Researcher: How does a small helical protein cover a surface that mixes aromatic and aliphatic side chains with amides and charges? That is the problem at this site on the probable dual specificity protein phosphatase DDB_G0269404, from Dictyosteliaceae.

The target sequence: MAKNKDDEESYCGGGGYWDMVEDLEEEICFDAQEVIPNLYIGSISAATCTTSLKEHKITHILSISTNPPKIKEFTTLCINIEDESQKDISSYFQQCHGFIENGRKLGGILVHCSAGVSRSASVVISYLMSVFFKPFWYCMQYLRNIRPCIQPNTGFINQLINYEATILKNQNVISTTTTTTTTTTITKKKLISNDCNNDDNSSGGSGGGMES

The starting 76-residue minibinder: NEIISDENLTIEERIEQFAYFFFQIEKFVEEFKENGGSKEELLEDFYQFLKEEGLSEEMIEKRMEILSDYMKYLGI

Co-folded model of the target and the binder:
Amino acid sequence: MAKNKDDEESYCGGGGYWDMVEDLEEEICFDAQEVIPNLYIGSISAATCTTSLKEHKITHILSISTNPPKIKEFTTLCINIEDESQKDISSYFQQCHGFIENGRKLGGILVHCSAGVSRSASVVISYLMSVFFKPFWYCMQYLRNIRPCIQPNTGFINQLINYEATILKNQNVISTTTTTTTTTTITKKKLISNDCNNDDNSSGGSGGGMES
Amino acid sequence: NEIISDENLTIEERIEQFAYFFFQIEKFVEEFKENGGSKEELLEDFYQFLKEEGLSEEMIEKRMEILSDYMKYLGI
């Protein structure tokens, strides 16, 4: 009867009632988290919460779903792909990244799939690797720290690891980008001073497991 | 210079804090791989480090889960 839902906490699971008033109460839970400035990840329930989307200044919605929401007030892109290990999600990364860049620049963007667990997570992780210049596992853990339920399927994970090799190759050609692995801001126009090579003469912390 | 809970941080602060924290995870794991020892010692040492950093218990739990997942990813 009930379908699998990985998202137990936030969304009051919808009965399939056609004339239900639950659509009028879609503000009960905005199942989305901000990942980096102006970029959100979430479930389809977040994509249908129009009031919350506007409150968060979201103007763009990227749907990675075979059943995207029908929303007319937003600039949208839909990637029609199932959450299956054999599906090629990485072939969409470049297109998705361009849409994400535009959405973040013009307002804010929500990247979502059905549960916000696998497809949207895969796209967001691929984007983070290109923006942070960090390996797959770093970006995976970063995103999991923000949205704990994410778990790309095994095939998508393999595609992300392969994509990592592409990012590392391009990083070797990119000049001026810091390689100290600090969080580069989304705009590469501004270098970020890192603090990881400071002299620790004033910290006072133990030198054991703490590197200053 | 105290680290506070995630709910008190801006998104920019969370990005920077995670970068510091993950750098520390990498260092603890590298030292474990070079020097040997038990997995239990690695976990306990990192836990004590997090407590000394002044993190909330919720943040400590999240960080410990990330370390555990990272160890599994590395096969240790």

Modeller: Every structure and outcome here is a computed prediction, not a laboratory measurement. Each trial makes substitutions in the best binder so far, the parent sequence.

Researcher: Is predicted binding diminished in the Ile66Met variant?

Modeller: No, it is about the same, so the parent sequence stays. Ile66, in the binder's third helix, rests against target Gln141. Methionine only grazes that residue as the binder shifts, apparently at little cost.

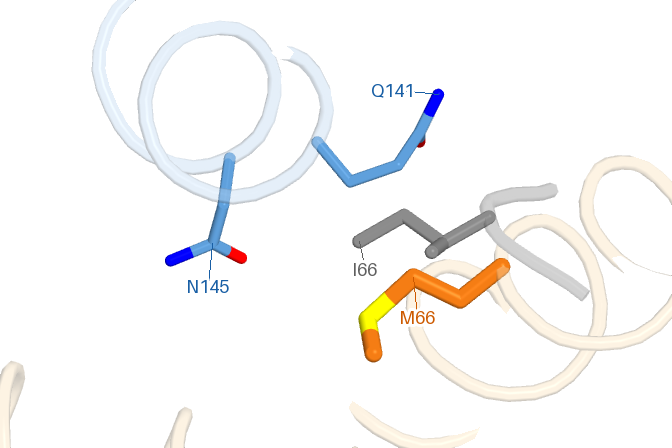
Ile66Met, with the old side chain in gray, the new one in orange, and target Gln141 and Asn145 in blue. These views use one predicted model apiece and draw its polar contacts as dashes; a bond that most other predictions lack is treated as absent in the text.

Researcher: Is Ile15Leu predicted to bind more strongly?

Modeller: No, it is predicted to bind far more weakly. In the binder's first helix, Ile15 lies against target Ile36 and Tyr142. Leucine keeps both and adds target Phe132, so lost contacts are not the explanation. Its different branching may fit poorly.

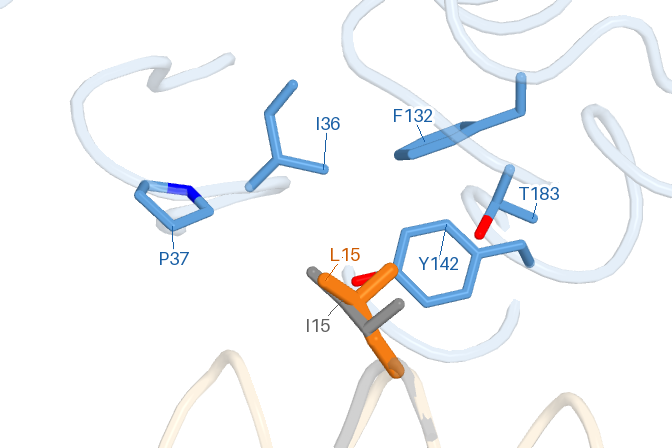
Ile15Leu with target Ile36, Pro37, Phe132 and Tyr142.

Researcher: Should Phe49Lys bind worse than the parent sequence?

Modeller: No, predicted binding is similar, and it is not adopted. Neither side chain at this second-helix position holds a contact with the target, which may be why the charge is tolerated.

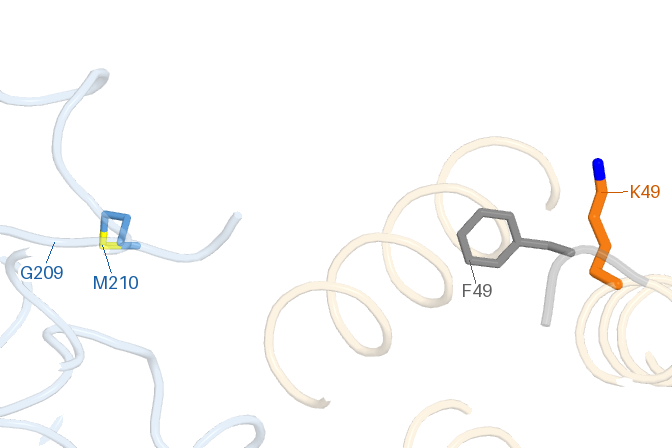
Phe49Lys with target Gly209 and Met210.

Researcher: Tell me whether Ile15Ser leaves predicted binding better or worse.

Modeller: Worse. Serine still touches target Tyr142 and hydrogen-bonds to it, but loses target Ile36. The polar bond seems not to repay the missing hydrophobic bulk.

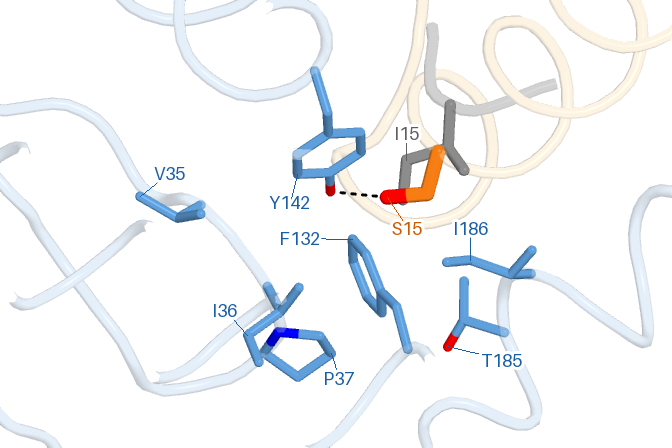
Ile15Ser with target Ile36, Phe132 and Tyr142.

Researcher: Is modelled binding lower or higher after Arg14Ala?

Modeller: Much lower, and the binder can no longer be placed reliably. Its first-helix Arg14 only brushes target Asn145 and Ile146, which hardly explains so large a loss. The arginine's charge or reach may matter more than those contacts suggest.

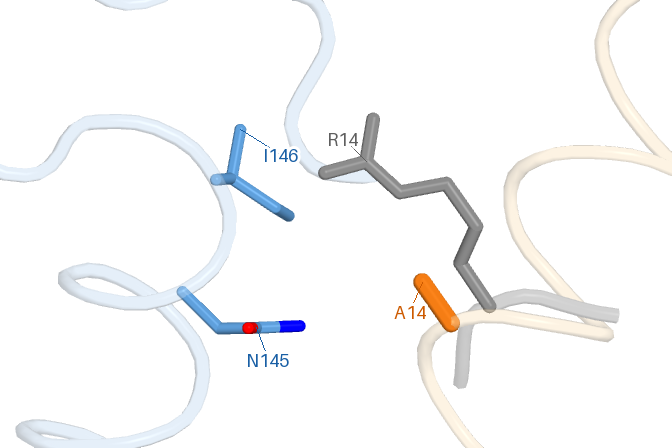
Arg14Ala with target Asn145 and Ile146.

Researcher: Tag the prediction for Phe23Asp with Arg63Tyr: better, worse or tie.

Modeller: Better, and this becomes the parent sequence. Binder position 23, in the first helix, has no lasting target contact before or after. In the third helix, tyrosine gives up arginine's faint touch on target Asn145. Binder Phe22 now reaches target Trp137, but it also does so with Ile15Leu, Ile15Ser and Phe49Lys. The contacts leave the gain unexplained, and neither substitution can be credited alone.

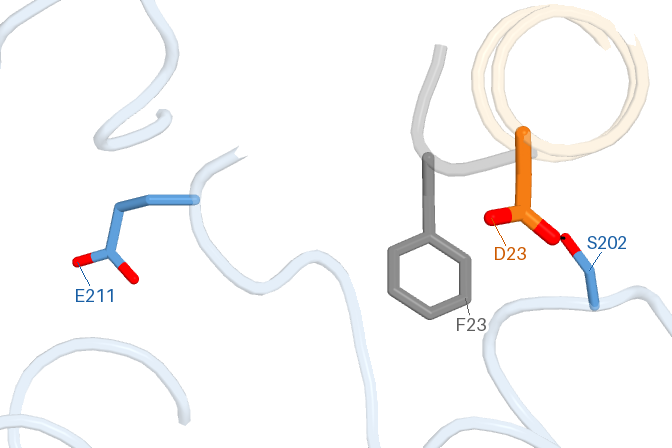
Phe23Asp with target Ser202 and Glu211.

Researcher: Is expected binding diminished by Ile11Lys?

Modeller: Yes, greatly. Ile11, early in the binder's first helix, covers Glu34, Val35 and Ile36 on a target strand and the following Pro37. Lysine keeps only Glu34. Binder Glu12 also loses target Pro37, and binder Ile15 loses target Ile36. A flexible, charged side chain probably suits this largely nonpolar patch poorly, despite the nearby glutamate.

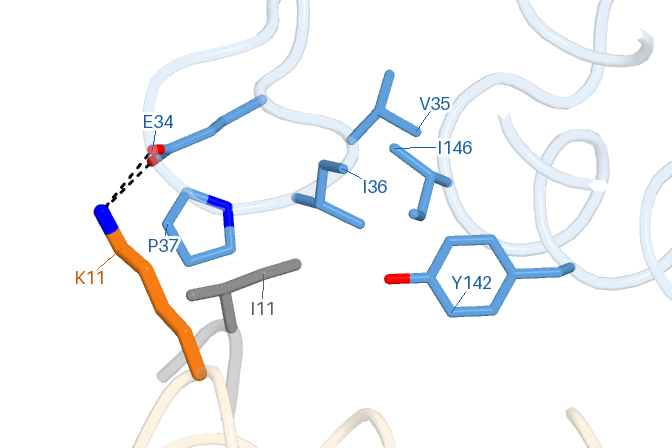
Ile11Lys with target Glu34, Val35, Ile36 and Pro37.

Researcher: Is Tyr70Phe predicted to bind more strongly?

Modeller: No, it appears comparable, so tyrosine stays. Either ring reaches from the third helix to target Trp137, suggesting that the hydroxyl is dispensable. Binder Lys62 gains a hydrogen bond to the backbone of target Asn145, without evident benefit.

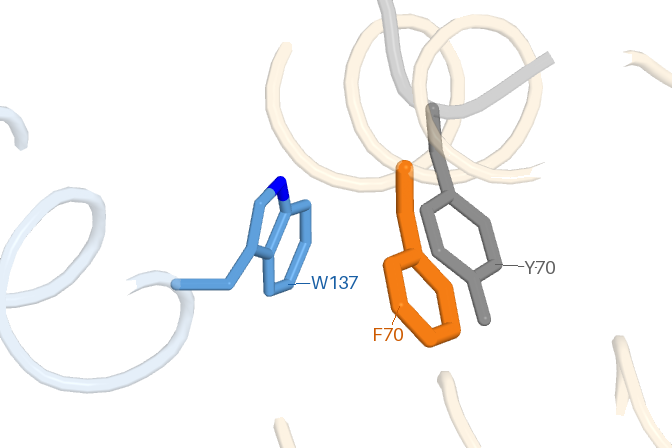
Tyr70Phe with target Trp137.

Researcher: Should we expect Ile15Val to bind worse than the parent sequence?

Modeller: No, about the same, and isoleucine is retained. Valine keeps target Tyr142 and trades target Ile36 for Phe132. Like isoleucine, it is nonpolar and branches at the beta carbon, next to the backbone. Since leucine fares worse than even serine, shape seems to count as well as hydrophobicity.

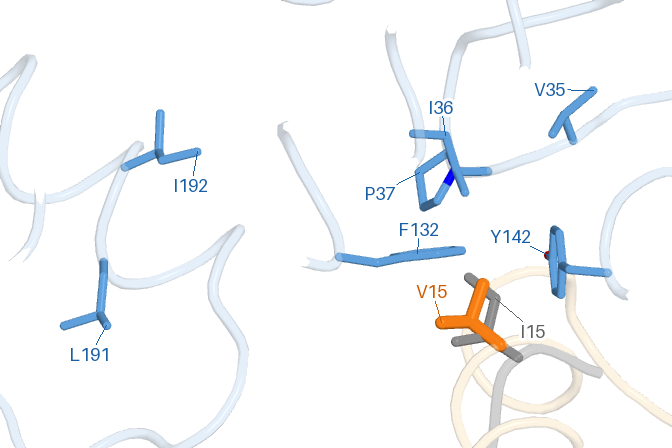
Ile15Val with target Ile36, Phe132 and Tyr142.

Researcher: Does Glu26Leu with Asp69Trp leave predicted binding better or worse?

Modeller: Worse. Binder Asp69, in the third helix, forms a salt bridge with target Arg144. Tryptophan exchanges that for contact with target Trp137 and Gln141, while binder Tyr73 comes away from Trp137. In the first helix, binder Leu26 just skims Trp137, where glutamate has no regular partner. The lost charge pair and aromatic contact are plausible causes, but the two substitutions cannot be separated.

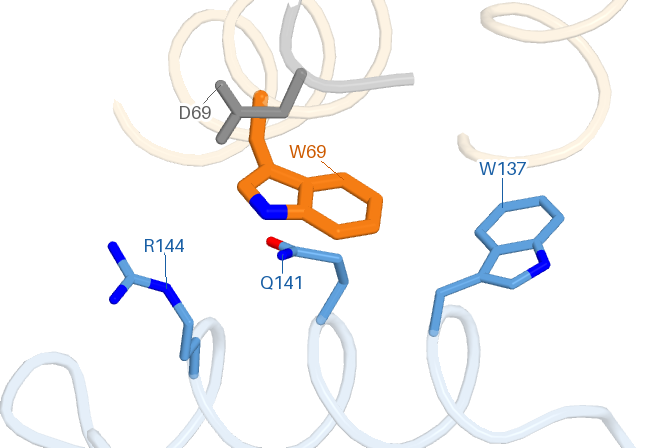
Asp69Trp with target Trp137, Gln141 and Arg144.

Researcher: Is computed binding lower or higher after Phe18Asn?

Modeller: Far lower. The binder's first-helix Phe18 nestles among target Tyr138, Gln141, Tyr142 and Asn145. With asparagine, no dependable arrangement of the complex emerges. A small polar amide probably cannot replace the ring's broad surface against the tyrosines.

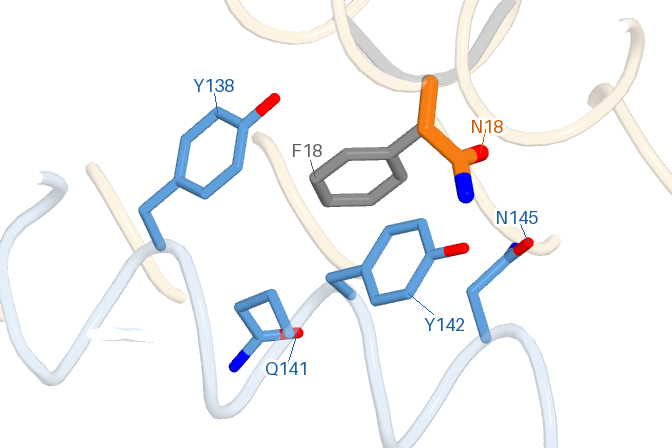
Phe18Asn, laid onto the earlier design's pose, with target Tyr138, Gln141, Tyr142 and Asn145.

Researcher: Better, worse or tie: what is predicted for Phe18Leu with Phe22Val?

Modeller: Worse, by a wide margin, and the binder's placement is uncertain. Besides the ring at position 18, this removes the one a helical turn away, which meets target Trp137, Tyr138 and Gln141. Smaller hydrophobic side chains seem insufficient for the pair, though each substitution's share is unknown.

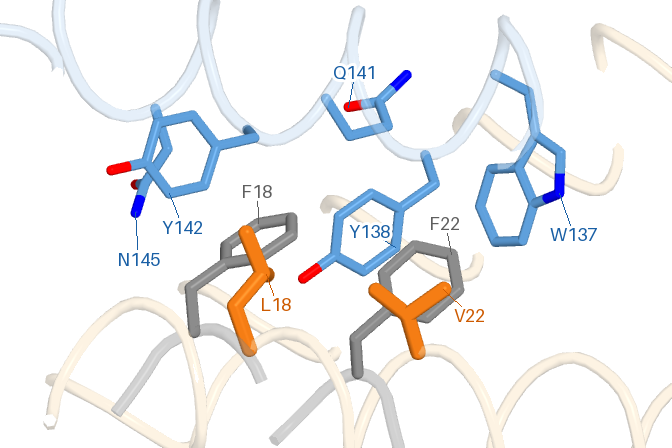
Phe18Leu and Phe22Val with target Trp137, Tyr138, Gln141, Tyr142 and Asn145.

Researcher: Is predicted binding diminished by Tyr20Thr with Asp23Ser?

Modeller: No, it is essentially unchanged, and the parent sequence stands. Neither first-helix position engages the target consistently, before or after. Aspartate therefore seems not to be essential at binder position 23.

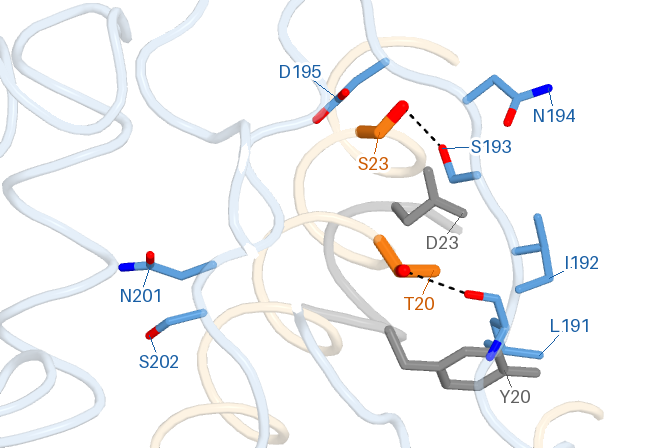
Tyr20Thr and Asp23Ser with target Leu191 through Asp195, Asn201 and Ser202.

Researcher: Is Gln17Val predicted to bind more strongly?

Modeller: Yes, it appears to, and it becomes the parent sequence. Glutamine at this first-helix position has no persistent target partner, whereas valine lightly touches target Thr187. The binder shifts, and its Lys62 hydrogen-bonds to the backbone of target Asn145. That bond also accompanies the neutral Tyr70Phe, so it is a doubtful explanation. A small nonpolar contact with threonine may help.

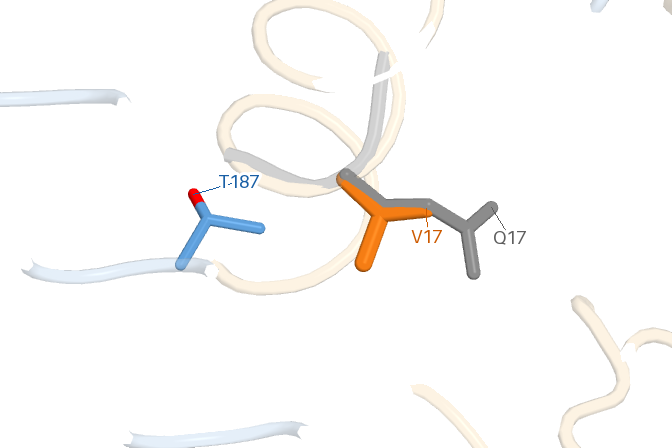
Gln17Val with target Thr187, the old binder laid onto the new pose.

Researcher: Should Ser5Thr with Tyr63Arg bind worse than the parent sequence?

Modeller: Yes, the prediction is worse. Binder position 5, in a loop, has no settled target contact either way. Restoring arginine at binder position 63 turns a glancing contact with target Asn145 into a hydrogen bond, while the salt bridge from binder Glu65 to target Arg144 disappears. This fits the earlier gain involving tyrosine, but both trials include a second substitution. An extra hydrogen bond does not guarantee improvement.

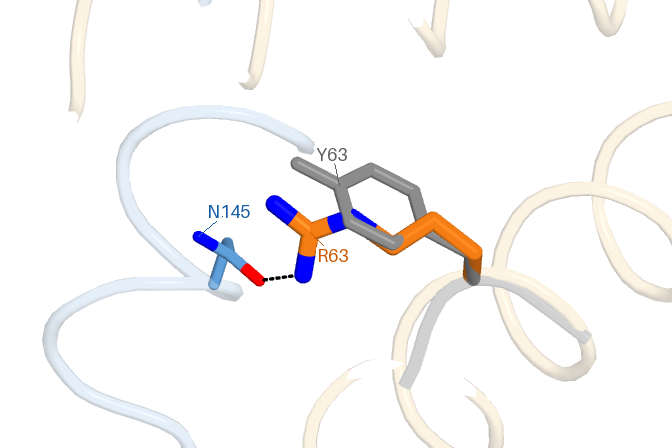
Tyr63Arg with target Asn145, the old binder laid onto the new pose.

Researcher: Tell me whether Ile66Met, on this parent sequence, leaves predicted binding better or worse.

Modeller: Neither; it looks about equal, and isoleucine stays. Both side chains sit against target Gln141. Binder Glu65 again loses its bridge to target Arg144, suggesting that this loss alone need not be costly.

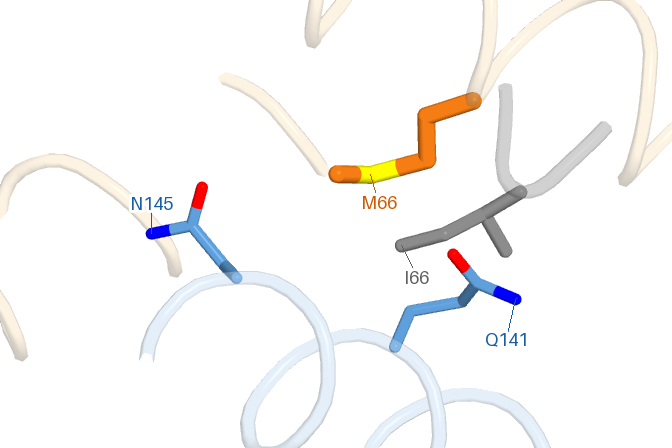
Ile66Met with target Gln141 and Asn145.

Researcher: Is expected binding lower or higher after Ile11Gly?

Modeller: Much lower. Isoleucine spans target Glu34 through Pro37, while glycine scarcely reaches Pro37. Binder Arg14 gains a hydrogen bond to the backbone of target Glu34, and binder Glu65 loses its salt bridge. As with lysine, uncovering the strand is the likely cause, and glycine may also loosen the helix.

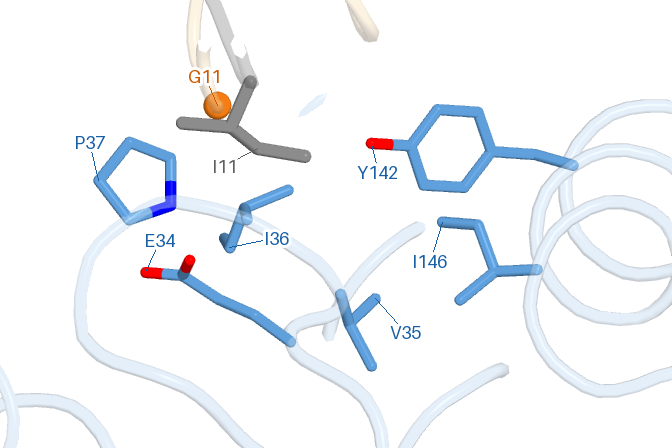
Ile11Gly with target Glu34, Val35, Ile36 and Pro37.

Researcher: Which design is best overall?

Modeller: The one carrying Gln17Val, Phe23Asp and Arg63Tyr. It is predicted to bind far better than the start, with a confidently modelled interface.

Its sequence: NEIISDENLTIEERIEVFAYFFDQIEKFVEEFKENGGSKEELLEDFYQFLKEEGLSEEMIEKYMEILSDYMKYLGI

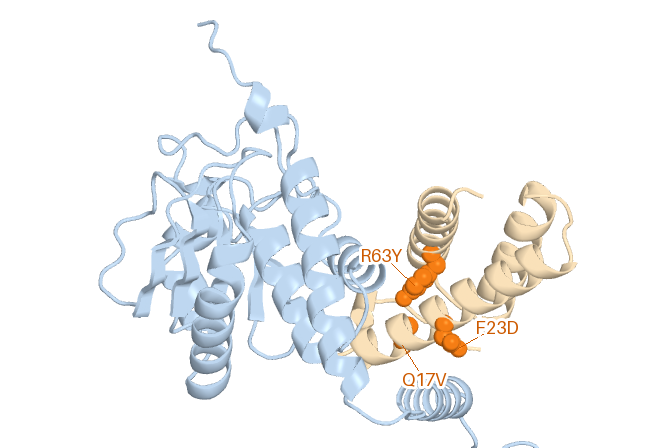
The final complex, with the target pale blue, the binder pale orange and side chains that differ from the start as orange spheres.

Researcher: What does this target want from a binder?

Modeller: The predictions favor a well-shaped hydrophobic face on the first helix. Binder Ile11 covers the target's Glu34 to Pro37 stretch, and position 15 takes a beta-branched isoleucine or valine against target Tyr142. Binder Phe18 and Phe22 present rings to the target helix around Tyr138, although Phe22 is never varied alone. Binder Arg14 is also worth keeping, and in the final design it hydrogen-bonds to the backbone of target Asn145.

On the third helix, they favor aromatic rings at binder positions 70 and 73 against target Trp137, and probably an acid at 69 facing target Arg144. Position 66 accepts isoleucine or methionine. The gains come from binder positions with little direct contact: valine at 17, and aspartate at 23 together with tyrosine at 63. In the final design, the backbone of binder Glu16 also hydrogen-bonds to target Thr187, and binder Tyr20 lies against target Thr187 and Leu191.

In the binder, the predictions argue against lysine or glycine at 11, alanine at 14, leucine or serine at 15, asparagine at 18, shrinking the rings at 18 and 22 together, and pairing tryptophan at 69 with leucine at 26.